# A nanobody against a Reinekea c-type cytochrome

The nanobody covered a patch of helices and loops on a c-type cytochrome from Reinekea sp., where aromatic and charged side chains lay close together. Target and binder were modelled as a complex, so every structure and binding outcome here is a prediction rather than a measurement.

Target: MKFLKFCSVLLTLSWLSLANGAMADNNGEVLYNQYCSVCHGVIGQGDDRWPGLNDTGDMTAPPHNEKGHTWRHSSDDLVKMTLMGYRDPYNATEILTMPAYEGLLTEHQVLSIIEHIKSWWTPDQIENQRKLNQ

Starting nanobody: QVQLQESGGGLVQAGGSLRLSCAVSGSVLRFNDMDWYRQAPGKQRELVASLNSKTGTLYADSVKGRFTITRDNAKNTVYLQMNSLKPEDTAVYYCHAFNSRIFGAEEDEEYWGQGTQVTVSS

Computed backbone of the complex, before any changes:
Amino acid sequence: MKFLKFCSVLLTLSWLSLANGAMADNNGEVLYNQYCSVCHGVIGQGDDRWPGLNDTGDMTAPPHNEKGHTWRHSSDDLVKMTLMGYRDPYNATEILTMPAYEGLLTEHQVLSIIEHIKSWWTPDQIENQRKLNQ
Amino acid sequence: QVQLQESGGGLVQAGGSLRLSCAVSGSVLRFNDMDWYRQAPGKQRELVASLNSKTGTLYADSVKGRFTITRDNAKNTVYLQMNSLKPEDTAVYYCHAFNSRIFGAEEDEEYWGQGTQVTVSS
């Protein structure tokens, strides 16, 4: 009788651990805030000078939300652009203005980031990207 | 290198119409995306209309049914027909072109025009 009550308390503590573990594996919001938000903003608003240049003459980070043009790319193209990086076309140097994330993020992690970004798009913008993914 | 020149802005009464033009140096066909944005004083620039070579046209909800984006390939010109204009449409209107190296361009290409003022009086 006393042993069974002690075992029941231990069983109730184990379910909390499983719930926490399941939430952490591919959180696109967490990955976005870790790798992207410093330049593109916490809500995807980009640099408030966009589409202007920064003080060194480099292109400012565009919005990822509905005001930008991220939704005009297929998911496969966004993965490639994120892994390969991006050079500002107004910049005469060959230096990337958006870093390459190959080796830091997997394709699956980038897809999770894109799902978080898509939460900011309008229904028409989501439909536009769906057509590009065909 | 590529230049976008907007024209056709001006002052118009509410309920009136304007047609904006964007002349593209070289071929308009090299770009997958041709767009019109607008920026009102104190507001962030916003998409008004988009023409994508694969997916067709897209409009901001505030202009649907009133504005039409078109392209004349022979003239290398993009148009924005604006009907039933409202004071809320008052802004600088910008032409925008985009093409990514992933869409077959050698490098990423993005260009903005200098803008044309549209003022709608009540």

Numbering runs sequentially along each chain, without an antibody scheme. All mutations were in the nanobody, and each candidate was compared with the reference, the best design up to that point.

## Around the target's Arg72 and His73

The first candidate changed aspartate 35 to tryptophan in CDR1 and phenylalanine 98 to tyrosine in CDR3, and the modelled interaction got weaker. Asp35 had formed a salt bridge with target Arg72, while Phe98 had rested against target His73. The complex could not be placed reliably, but the lost charge pair was a plausible cause.

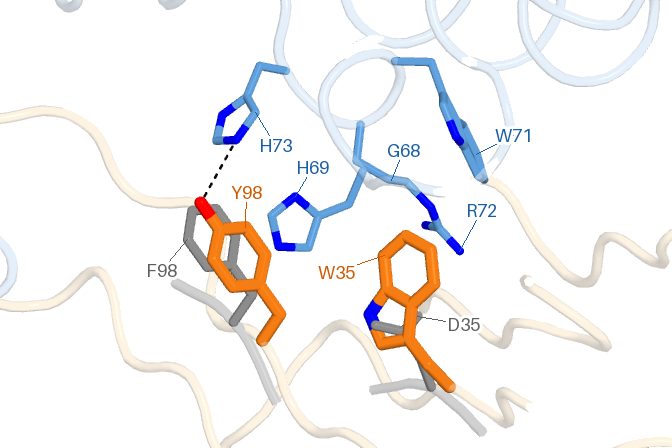
Aspartate 35 to tryptophan and phenylalanine 98 to tyrosine, with old side chains gray, new ones orange, and target residues including Arg72 and His73 blue. Only one of the repeated predictions is pictured each time, with dashes for its possible hydrogen bonds; only those that persist from model to model count as bonds in the text.

Aspartate 35 to leucine, serine 50 to arginine (CDR2) and histidine 96 to tryptophan (CDR3) made binding far less likely, by the model. No dependable pose emerged. The salt-bridging acid was again gone, and a positive charge now sat where Ser50 had brushed target Trp71 and Arg72, possibly repelling the latter.

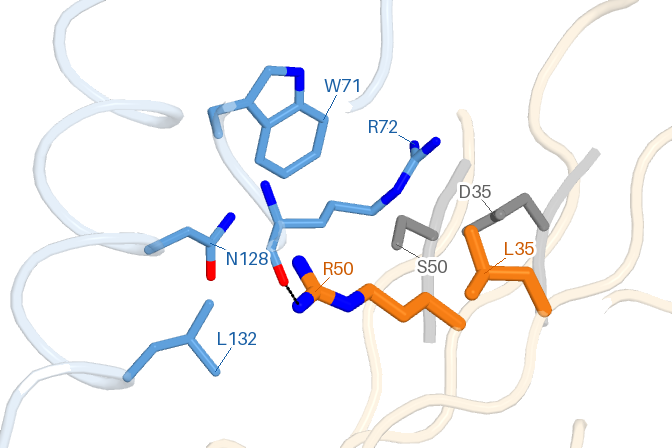
Serine 50 to arginine and aspartate 35 to leucine near target Trp71 and Arg72.

Within CDR3, phenylalanine 98 to serine and isoleucine 102 to valine left predicted binding about the same. Ser98 gave up target His73 and only grazed Arg72, while Val102 lost the isoleucine's contact with target Lys80 and Met81. Neither original contact seemed essential in this design.

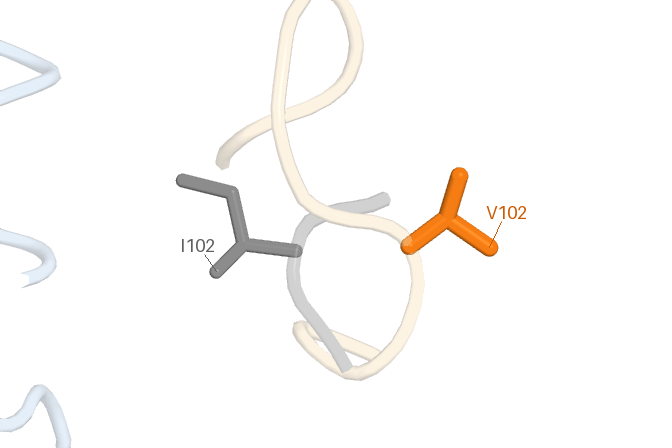
Isoleucine 102 to valine, with the old binder laid onto the new pose and no target residue close enough to draw.

Aspartate 33 to tryptophan with aspartate 35 to glutamine was predicted to destabilize the complex greatly. Both CDR1 acids had touched target Arg72. The new arrangement was uncertain, though glutamine, polar but neutral, could not have reproduced a salt bridge.

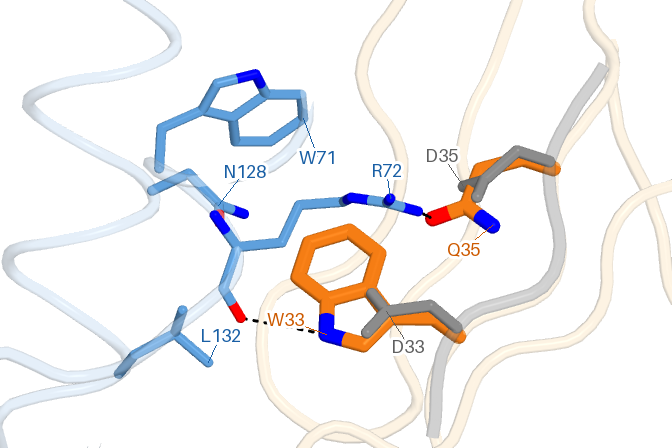
Aspartate 33 to tryptophan and aspartate 35 to glutamine near target Trp71, Arg72 and Asn128.

## From the target's Trp71 to Tyr86

The next candidate combined serine 50 to glutamate, leucine 58 to asparagine and aspartate 108 to phenylalanine, and was less likely to bind, by the model. Leu58 in CDR2 had lain against target Trp71, Asp124 and Gln125, and Asp108 in CDR3 against target Tyr86. Without a trustworthy pose, the loss could not be assigned to any one mutation.

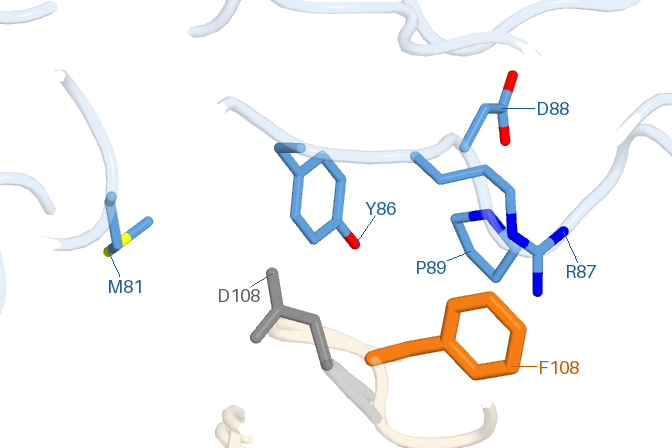
Aspartate 108 to phenylalanine beside target Met81, Tyr86 and Pro89.

With aspartate 33 to serine and tyrosine 111 to phenylalanine, the modelled interaction weakened. Asp33 had contacted target Arg72, whereas Tyr111 in CDR3 had only skimmed target Tyr90. The pose was unresolved, but serine probably offered the arginine less charge and less surface.

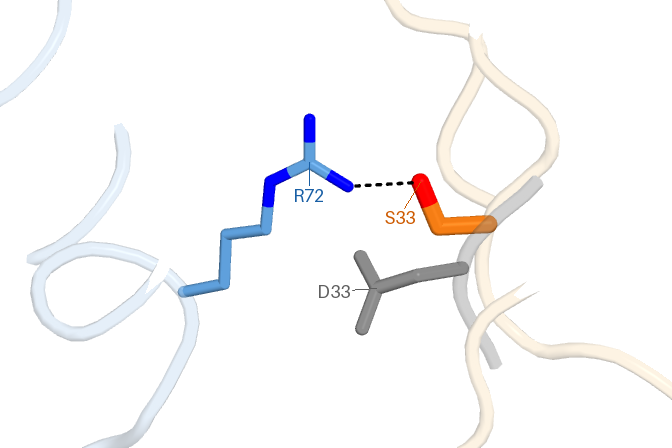
Aspartate 33 to serine beside target Arg72.

Leucine 29 to serine, aspartate 33 to tyrosine and glutamate 106 to leucine were predicted to stabilize the complex, and this candidate became the reference. Tyr33 kept the contact with target Arg72 and added hydrogen bonds to its backbone and to target Asn128. A ring tipped with a hydroxyl can both pack and hydrogen-bond, making it the likeliest contributor, since Ser29 made no lasting contact and Leu106 only brushed target Tyr86. The pose also shifted: binder Asp108 gained a hydrogen bond to target His73, while framework contacts with target Gln45, Trp50 and Pro51 disappeared.

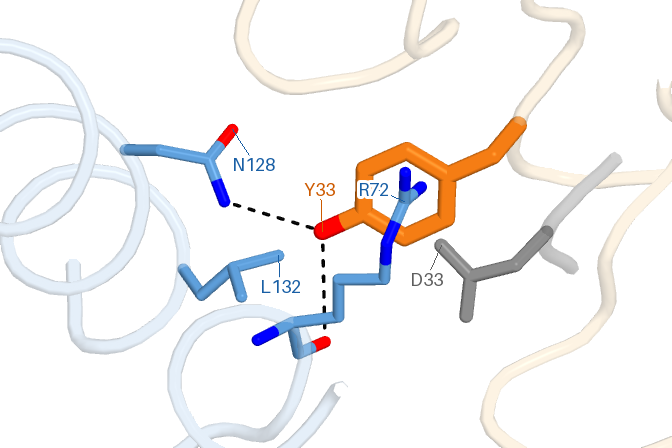
Aspartate 33 to tyrosine among target Arg72, Asn128 and Leu132.

In CDR2, serine 50 to tyrosine and lysine 54 to isoleucine weakened the modelled interaction sharply. Lys54 had hydrogen-bonded to the backbone of target Leu132, which an isoleucine side chain cannot do. Tyrosine may also have crowded target Arg72, although no reliable pose was available to confirm this.

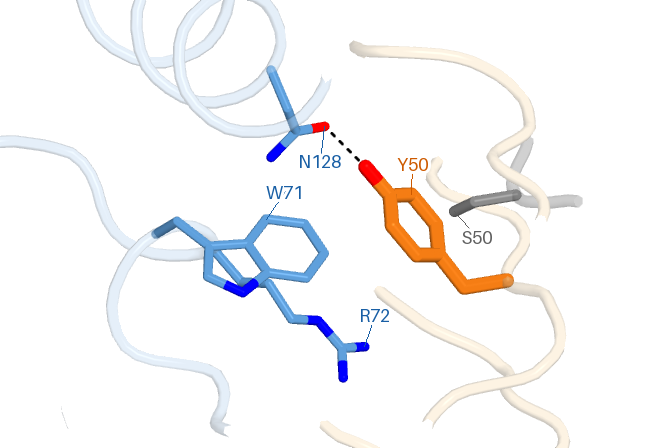
Serine 50 to tyrosine near target Trp71, Arg72 and Asn128.

## CDR3 along the target's Asp77 to Pro89

Isoleucine 102 to valine returned alongside alanine 105 to glycine. The model rated this candidate more likely to bind, making it the new reference. Where Ile102 had met target His73 and Met81, Val102 met Asp77, Lys80 and Met81. Gly105 formed a backbone-to-backbone hydrogen bond with target Arg87, perhaps permitted by glycine's flexibility. Binder Gln44 also gained a hydrogen bond to target Lys67, though binder Glu107 came near the like-charged target Asp88.

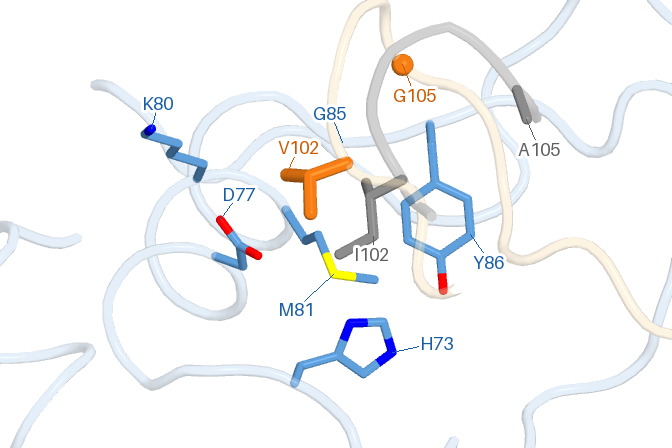
Isoleucine 102 to valine and alanine 105 to glycine near target Asp77, Lys80, Met81 and Tyr86.

Leucine 58 to asparagine paired with valine 102 to tryptophan made the complex much less stable in the prediction. No convincing pose was found. Asparagine may have been a poor substitute for leucine's nonpolar surface against target Trp71, and tryptophan may have been too large for the valine's place beside target Met81.

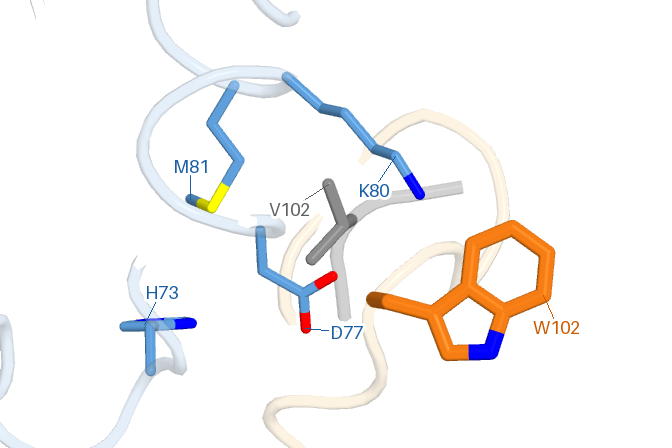
Valine 102 to tryptophan facing target Asp77, Lys80 and Met81.

Arginine 30 to asparagine and glutamate 107 to aspartate made no appreciable difference to predicted binding, so the reference stood. Position 30 in CDR1 stayed clear of the target. The shorter Asp107 retained target Tyr86 and Pro89 but withdrew from Met59 and Asp88, perhaps trading packing for reduced repulsion. Binder Ser50 gained a hydrogen bond to target Arg72.

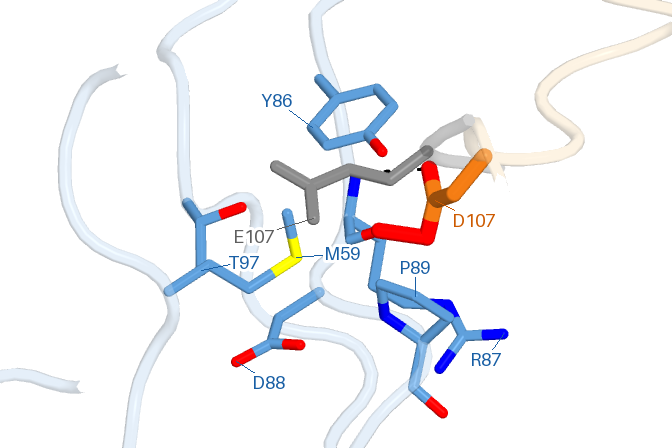
Glutamate 107 to aspartate near target Met59, Tyr86, Asp88 and Pro89.

After tyrosine 33 to aspartate and glutamate 107 to proline, the modelled interaction was far weaker. Asp33 lacked the tyrosine's hydrogen bonds and scarcely reached target Arg72, while Pro107 only grazed target Arg87 and Pro89. Binder Tyr37, Gln44 and Lys54 lost their hydrogen bonds to target Arg72, Lys67 and Leu132, and contacts gained elsewhere did not compensate. This supported a role for Tyr33, though proline could also have distorted CDR3.

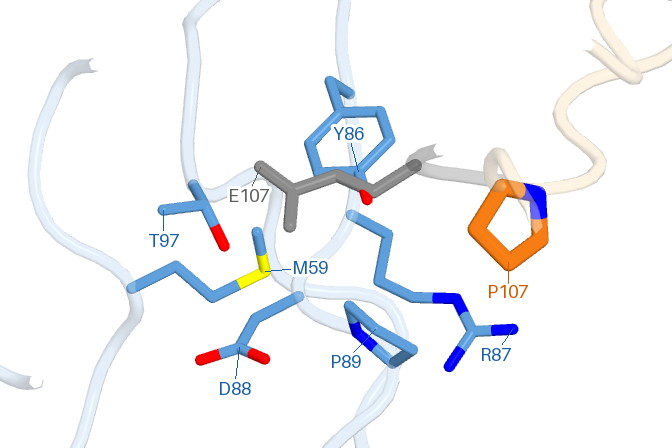
Glutamate 107 to proline near target Tyr86, Arg87 and Pro89.

## CDR3 at the target's His69, His73 and Tyr90

Valine 102 to alanine and aspartate 108 to serine strengthened the modelled interaction, and both were carried into the reference. Ala102 made no sustained contact, and position 108 exchanged a hydrogen bond to target His73 for one to target Tyr90. Binder Phe98 and Ser100 now engaged His73, binder Phe103 reached target Asp77, and binder Glu107 left target Tyr86 and Asp88. The smaller side chains may have let the loop settle more favorably.

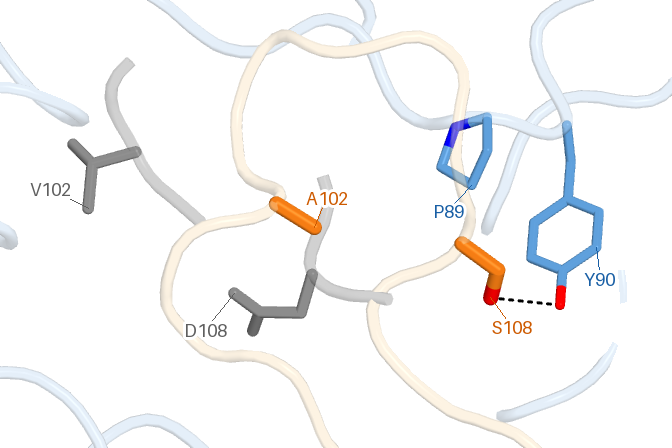
Valine 102 to alanine and aspartate 108 to serine with target Pro89 and Tyr90, the old binder laid onto the new pose.

Glutamate 107 to aspartate with glutamate 110 to aspartate lowered the model's likelihood of binding. Position 107 touched target Pro89 only lightly either way, but Asp110 lost the glutamate's hydrogen bond to target His69. The charge was unchanged, suggesting that reach mattered.

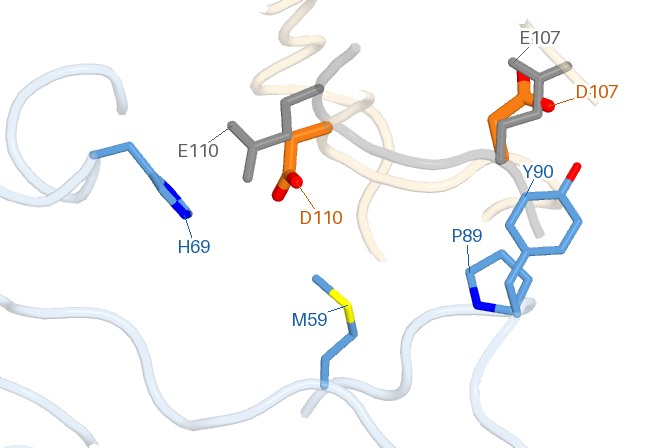
Glutamate 110 to aspartate and glutamate 107 to aspartate near target His69, Pro89 and Tyr90.

Combining glutamate 107 to aspartate, serine 108 to aspartate and glutamate 110 to aspartate was predicted to destabilize the complex severely. The pose moved: Asp107 met target Tyr86, Asp108 bonded to target His73 instead of Tyr90, and Asp110 lost steady contact altogether. Binder Tyr37 and Gln44 lost their hydrogen bonds, and binder Phe98 left His73.

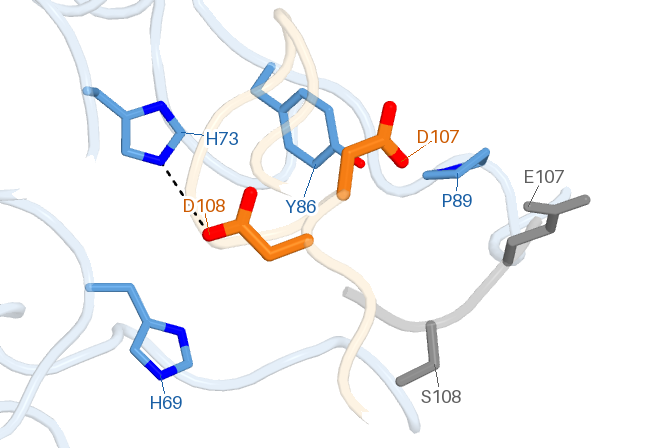
Serine 108 to aspartate and glutamate 107 to aspartate near target His73 and Tyr86, the old binder laid onto the new pose.

Glutamate 107 to aspartate and serine 108 to aspartate, without the change at 110, gave a weaker modelled interaction than the reference. Asp107 again met target Tyr86, and Asp108 took target His73, apparently at binder Phe98's expense. Binder Phe103 swapped target Tyr86 for Met84. The drop was smaller than for the previous candidate, which differed only at 110, indicating that glutamate there was preferable to aspartate.

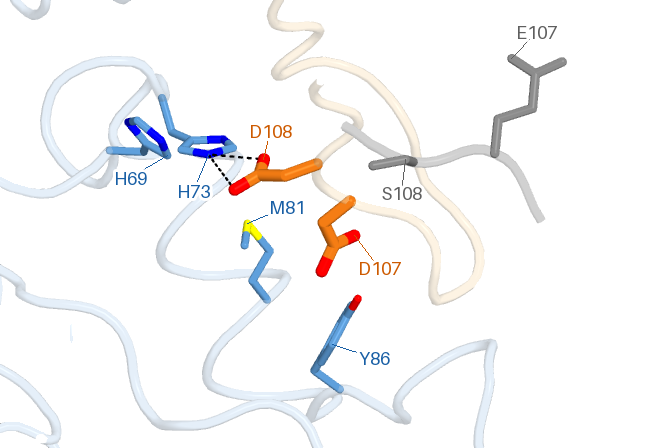
Serine 108 to aspartate and glutamate 107 to aspartate among target His69, His73, Met81 and Tyr86, the old binder laid onto the new pose.

## What the target asked of a binder

The best design carried Ser29, Tyr33, Ala102, Gly105, Leu106 and Ser108. By the model it was far more likely to bind than the starting nanobody, though confidence in its interface was only moderate.

Final nanobody: QVQLQESGGGLVQAGGSLRLSCAVSGSVSRFNYMDWYRQAPGKQRELVASLNSKTGTLYADSVKGRFTITRDNAKNTVYLQMNSLKPEDTAVYYCHAFNSRAFGGLESEEYWGQGTQVTVSS

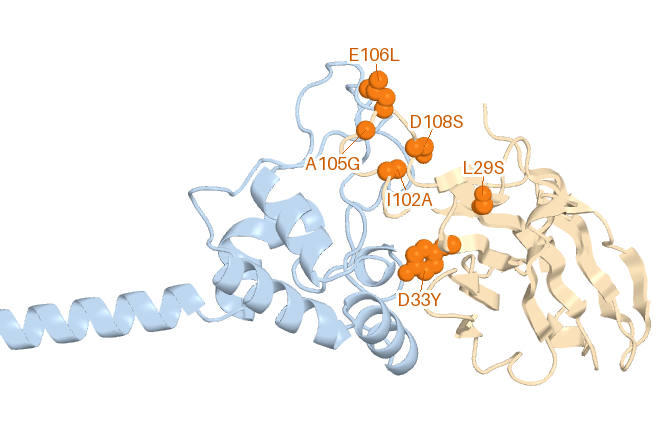
The final complex, with the target pale blue, the binder pale orange and side chains that differ from the start as orange spheres.

The predictions favored surrounding target Arg72 with an acid at binder position 35 and hydrogen-bonding tyrosines at 33 and 37. Nearby, nonpolar Leu47 and Leu58 covered target Trp71, Lys54 and Thr55 held the target's helix from Asn128 to Leu132, and Lys64 paired with target Asp124.

In CDR3, they favored small residues at 102, 105 and 108, and a glutamate at 110 long enough to reach target His69. Phe98 and Phe103 supplied aromatic packing against target His73 and against Asp77, Met81 and Tyr86, respectively.

They argued against removing the charge at 35, placing bulk at 50 or 102, using asparagine at 58, shortening the acid at 110, or restoring aspartate at 33 or 108. Because mutations came in groups, most of these preferences remained inferences.